Interviewer: What is the target?

Designer: A bacteriohemerythrin from Endozoicomonas ascidiicola, possibly one domain of the full protein. The site under consideration is a mostly helical surface.

Interviewer: The target sequence is: MAHRYTEDQPKYADKPLYIVWTDKLCIGVNIIDEQHRGLVCIINTFYHDYEIGASISTLRATLKMLEEYAAIHFETEERILESINYPNLEEHKIKHAELLLKTQQMQNEVQVETDSWKIIPFLKRWWIEHIFEEDRQFEHVFK
The starting design, a 93-residue minibinder, is: SLSEYLRNPTYLKVFARQLLEYYKDTGSVEEALKRFEAMLKYQFPRHEDEVSEFVEELKKSPELQRLVENYSSISLREYRREFARIVRKIVNR

Predicted complex (target, then binder):
Amino acid sequence: MAHRYTEDQPKYADKPLYIVWTDKLCIGVNIIDEQHRGLVCIINTFYHDYEIGASISTLRATLKMLEEYAAIHFETEERILESINYPNLEEHKIKHAELLLKTQQMQNEVQVETDSWKIIPFLKRWWIEHIFEEDRQFEHVFK
Amino acid sequence: SLSEYLRNPTYLKVFARQLLEYYKDTGSVEEALKRFEAMLKYQFPRHEDEVSEFVEELKKSPELQRLVENYSSISLREYRREFARIVRKIVNR
């Protein structure tokens, strides 16, 4: 616990690791919003398991679930954006591919319990930024 | 309501696997369900009473006990399918 606080995570020590879903996070497309809620569910499961000291096997299984579900979600989102000729589709697909690659890299880098602290900033930086910031760039297209 | 989340197939896939991982860690369905209840209360802090009621129904289910204890006899896909069936029986009463 102490060595995980002293490196670069003071704000995580001061705040709950739970993502609060609100209707403000909805894009307005039912399947996308449902899948975003599913991604938040996986992330919150990880935060809970991390806080209670779950085994590295449990934590890695949750990362694998995130990768598997994200691949389905990205394909769904890309098909929807393609169907409406979204002009920035290719840029969005590149960001999806980067996020999946980094998720796979994180699984390779996190093999033992002492690696598990790396997952929290990864989840906050990459997955939360995608759900709350990047996907909102196409929100207006469906209004 | 908690029931709306428990009808969502994505949530069911996550929860089925998480219960199994808790069982693998503890070797006990009873201990796995205690961790599972705590996790669900973490996910749904405004639905704690509904979570407690749901987990009590899981504890009473001989089908669930047998499913979890015998997970290695079937595929993960079959395990998730059976978990979902049991949950839907509880939720749709």
How should we read the results?

Designer: Every structure and every change in binding is a prediction; none is a measurement. Each trial is compared with the parent, the best design so far. The starting design has no reliable placement on the target.

Interviewer: The first trial is D25T, in the binder's second helix. What happens?

Designer: It ranks worse. Threonine removes a negative charge, but neither version has a dependable pose, so contacts cannot explain the drop. D25 stays.

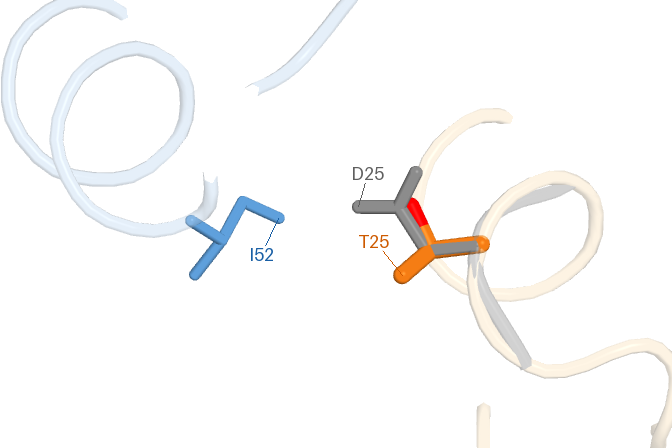
D25T near target I52, with the old binder laid onto the new pose; the old side chain is gray, the new one orange and target residues blue. Only one of the repeated predictions is pictured each time, with dashes for its possible hydrogen bonds; the text goes by what most predictions agree on, which may be fewer bonds.

Interviewer: And N8S, in a binder loop?

Designer: The ranking is essentially unchanged. With either polar side chain the placement remains uncertain, and the parent stands.

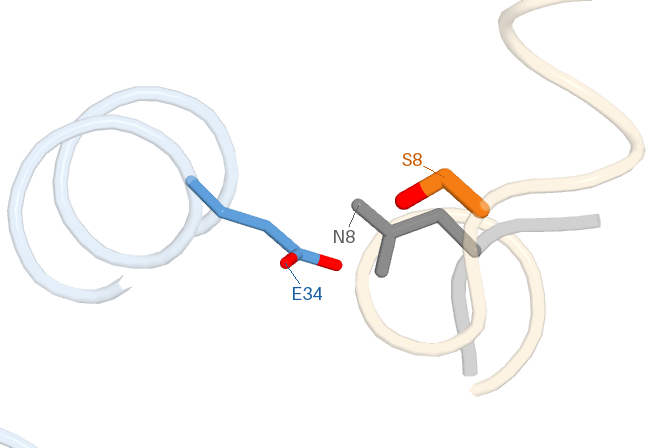
N8S with target E34.

Interviewer: What about K13F, in helix 2?

Designer: Predicted binding is far stronger. With lysine there was no trustworthy pose; phenylalanine now rests against target Y69 and I72. An aromatic ring probably suits that hydrophobic patch better than a flexible, charged chain. This becomes the parent.

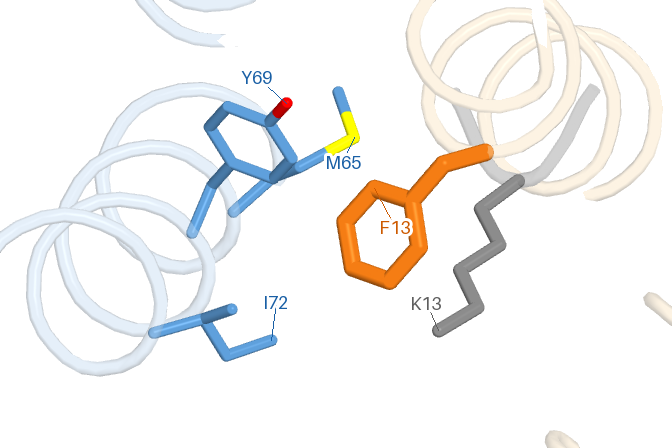
K13F with target M65, Y69 and I72.

Interviewer: How does Q18H fare, further along that helix?

Designer: It ranks worse and is dropped. Like glutamine, histidine lies against target T45 and hydrogen-bonds to D49, and it also reaches M65. Binder M39 gains target T45, while binder Y42 trades target Y47 for N44. These shifts offer no clear explanation.

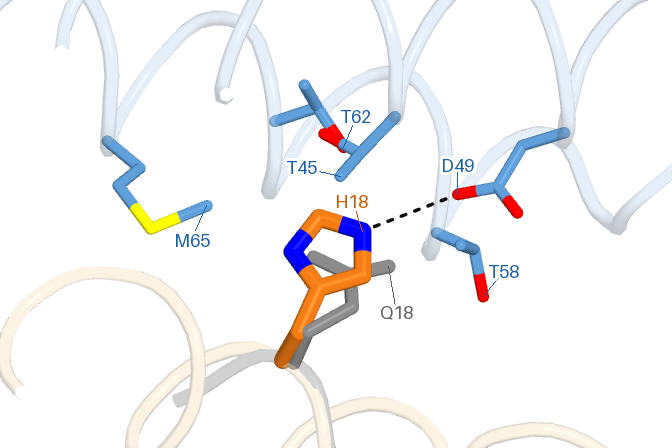
Q18H with target T45, D49 and M65.

Interviewer: Next is M39E, in helix 3.

Designer: That is expected to be a far weaker binder. Methionine sat against target H48; with glutamate, the design no longer docks convincingly. Burying a charge there is probably costly, so the parent stays.

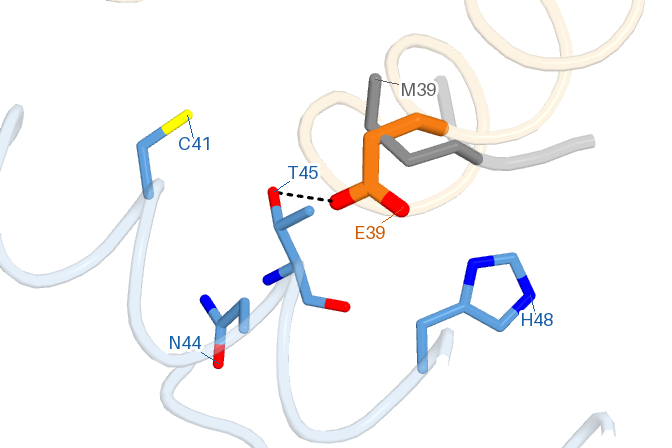
M39E with target T45 and H48.

Interviewer: What do Q18T and M39L do together?

Designer: The pair ranks better and is carried forward. Threonine gives up the hydrogen bond to target D49 and only grazes T45 and M65. Leucine keeps target H48 and adds T45. Elsewhere, binder F13 exchanges target I72 for M65, Y42 exchanges Y47 for N44, and T10 loses its packing against E34. Leucine may fit more snugly, but this trial cannot divide the credit.

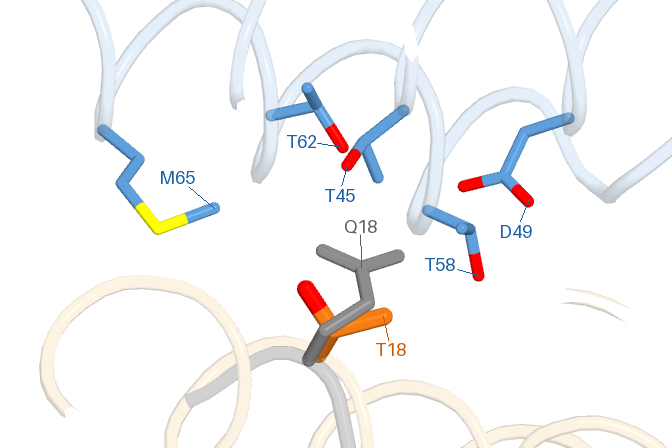
Q18T with target T45, D49 and M65.

Interviewer: And Y22D, back in helix 2?

Designer: Predicted binding is much weaker, so tyrosine stays. It both leaned on target D49 and hydrogen-bonded to it. Aspartate makes no lasting contact, and binder D25 loses its bond to target T58. The shorter side chain probably lacks the reach, and its charge may repel D49.

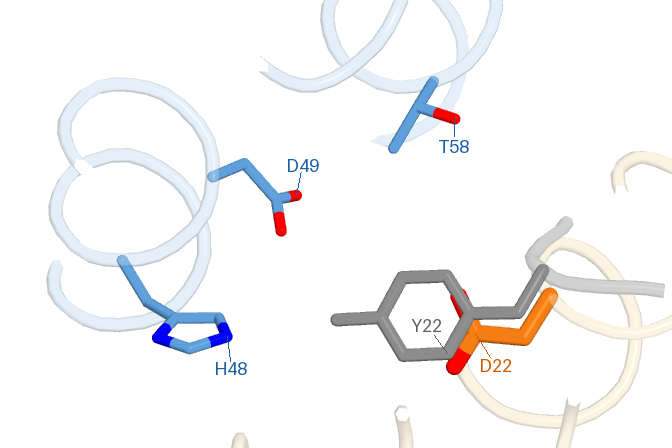
Y22D with target H48, D49 and T58.

Interviewer: The next trial combines D25Y, L39F and Q43N.

Designer: It ranks far worse and is discarded. In the parent, D25 hydrogen-bonds to target S55 and T58, L39 meets T45 and H48, and Q43 bonds to T45 and the C41 backbone. Afterward there is no reliable pose. Larger rings might crowd the interface and asparagine might fall short, but no single replacement can be blamed.

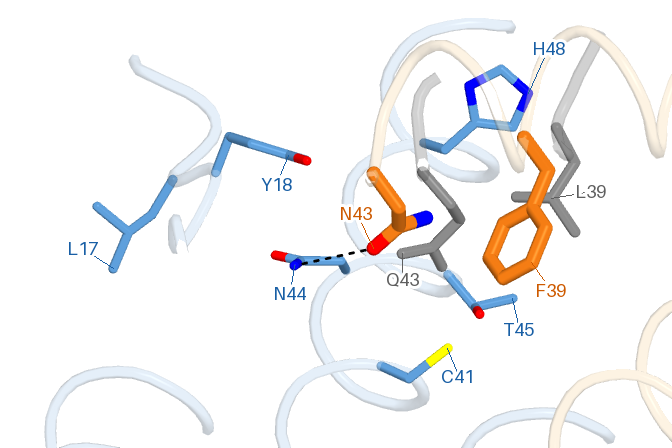
Q43N and L39F with target C41, T45 and H48.

Interviewer: What about F15Q, in helix 2?

Designer: A much weaker binder is expected, and F15 is retained. Its ring covered target C41, whereas glutamine just brushes T45. Binder Y5 picks up target R37, but F13 loses target M65 and Y69, and V14 loses M65. The ring seems to help seat the surrounding helix.

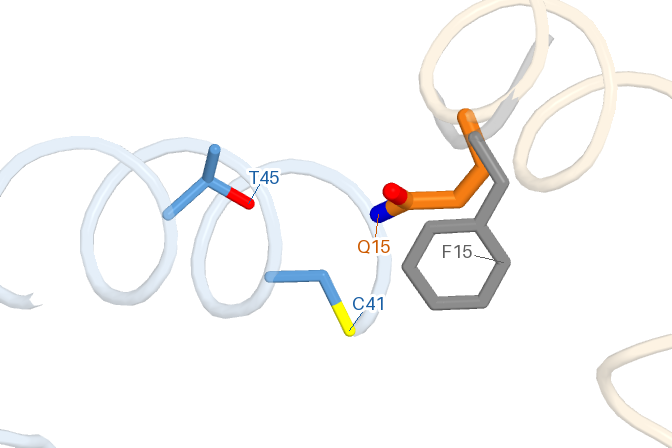
F15Q with target C41 and T45.

Interviewer: And A38S, in helix 3?

Designer: Predicted binding is stronger, giving a new parent. Alanine scarcely reached target H48; serine's hydroxyl can hydrogen-bond to it. The binder's L39 backbone now bonds to H48 too, and N8 bonds to target E34, though T10 loses its packing against G38. The added polar contacts plausibly account for the gain.

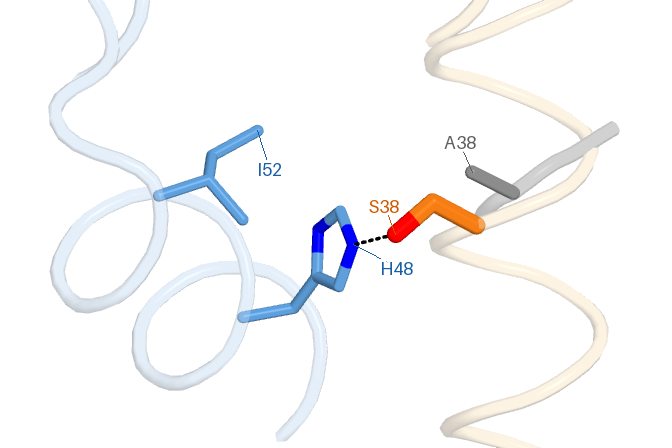
A38S with target H48 and I52.

Interviewer: What happens when T18Q restores the original glutamine?

Designer: It ranks about the same, so T18 stays. Threonine's light contacts give way to packing against target T45 and hydrogen bonds to D49 and T62, with no net benefit. That suggests leucine drove the earlier pair's gain, although the parent has since changed.

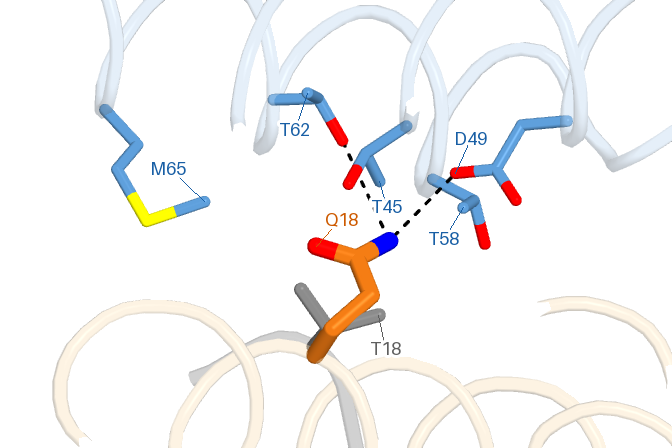
T18Q with target T45, D49 and T62.

Interviewer: How does S38H compare?

Designer: Predicted binding is about level. Histidine preserves serine's hydrogen bond to target H48, while binder Y42 loses target N44. The bond appears to matter more than the side chain's size. Serine remains.

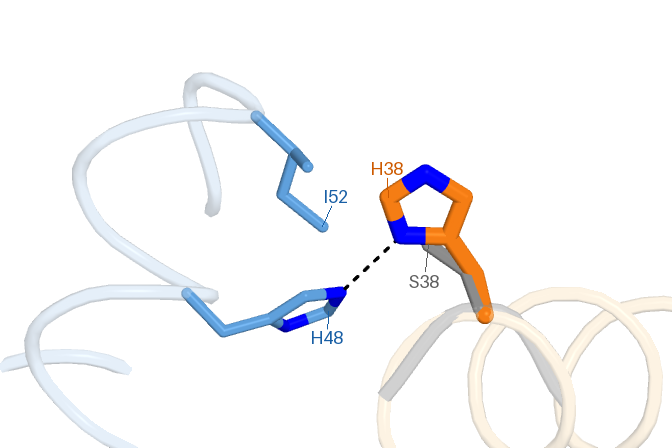
S38H with target H48 and I52.

Interviewer: And S61D, in a binder loop?

Designer: The ranking hardly moves, and the parent stands. Neither residue makes a persistent contact with the target, so the added charge probably has little to act on.

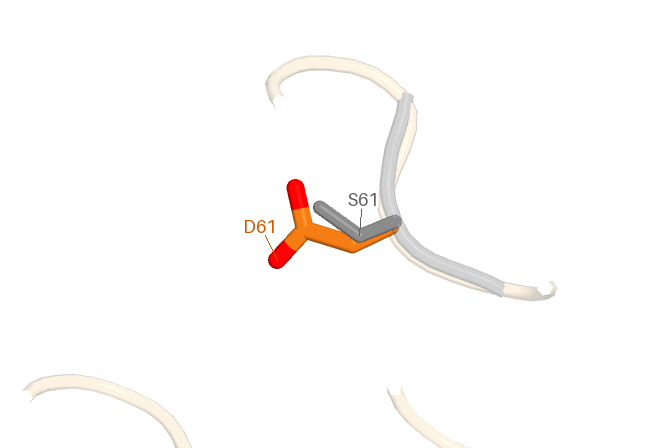
S61D, with the old binder laid onto the new pose and no target residue close enough to draw.

Interviewer: What does R17K do in helix 2?

Designer: It is expected to bind about as well. Both side chains lie against target M65, but lysine loses arginine's salt bridge with E68. That bridge seems to contribute little, perhaps because water competes for it. R17 is kept.

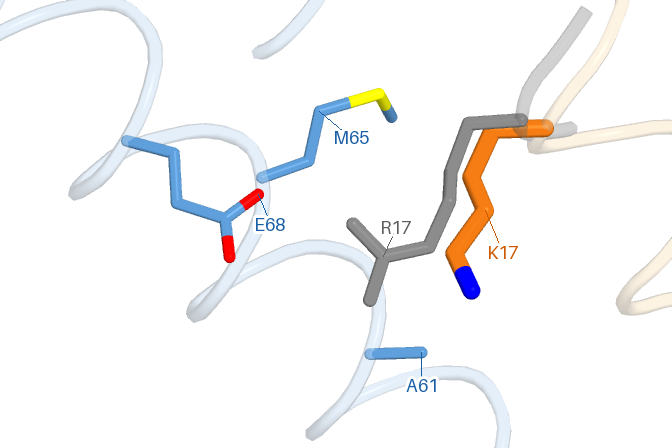
R17K with target A61, M65 and E68.

Interviewer: Now N8S, T10S and E21N together?

Designer: They rank better and form the new parent. S8 keeps the hydrogen bond to target E34, and N21, now uncharged, still sits against target A61. Where T10 only skimmed the surface, S10 nestles against E34, makes hydrogen bonds with it involving both backbones, and bonds to Y69. Binder F13 also regains target I72. Position 10 changes most visibly, perhaps because serine can approach more closely, but its effect is not isolated.

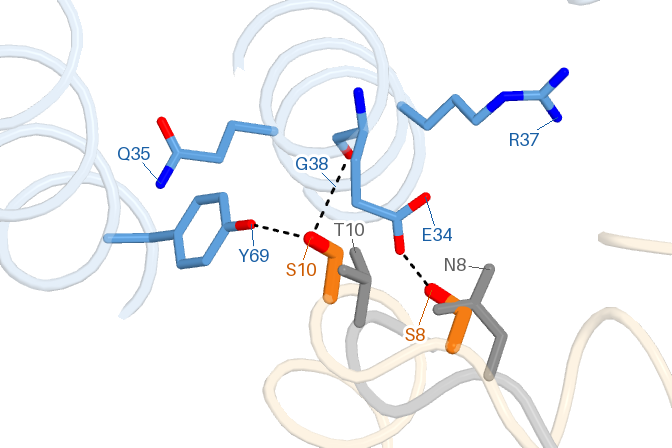
T10S and N8S with target E34, R37, G38 and Y69.

Interviewer: And L39F on its own?

Designer: Predicted binding is weaker, so leucine stays. Phenylalanine retains contact with target T45 and the backbone hydrogen bond to H48, but no longer packs against H48. Binder F15 also loses target C41. The ring may be too bulky for this spot.

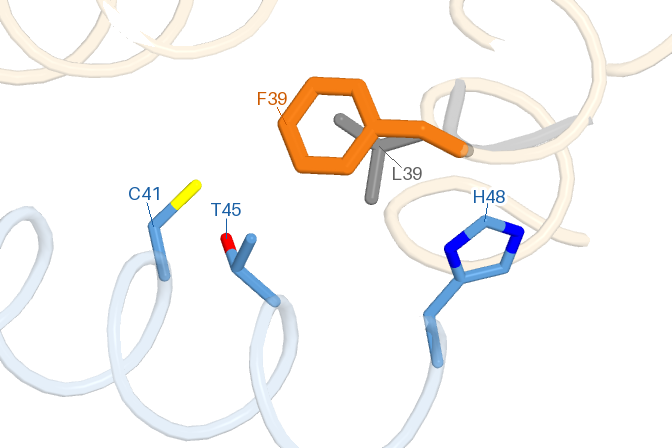
L39F with target C41, T45 and H48.

Interviewer: Which design is best overall?

Designer: The one carrying N8S, T10S, K13F, Q18T, E21N, A38S and M39L. It ranks far better than the start, and its interface is predicted with confidence.
Its sequence is: SLSEYLRSPSYLFVFARTLLNYYKDTGSVEEALKRFESLLKYQFPRHEDEVSEFVEELKKSPELQRLVENYSSISLREYRREFARIVRKIVNR

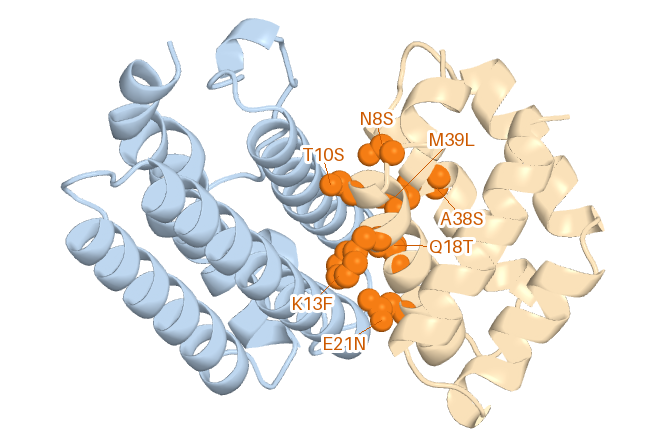
The final complex, with the target pale blue, the binder pale orange and side chains that differ from the start as orange spheres.

Interviewer: So what does this target want from a binder?

Designer: The predictions favor a hydrophobic face on helix 2: F13 against target Y69 and I72, F15 over C41, and V14 against G38, C41, I42 and M65, though V14 is never varied. Binder Y22 supplies both a ring and a hydroxyl for target D49. On helix 3, they favor a medium-sized hydrophobic residue such as leucine at 39, against target T45 and H48, and a hydrogen-bonding partner for H48 at 38.

Polar contacts complete the modelled interface: binder S8 and S10 with target E34, D25 with S55 and T58, and Q43 with C41 and T45. Their individual importance is less certain. Binder position 17 tolerates lysine, 18 glutamine and 61 aspartate.

The predictions disfavor lysine at binder position 13, glutamine at 15, histidine at 18, aspartate at 22, and either glutamate or phenylalanine at 39.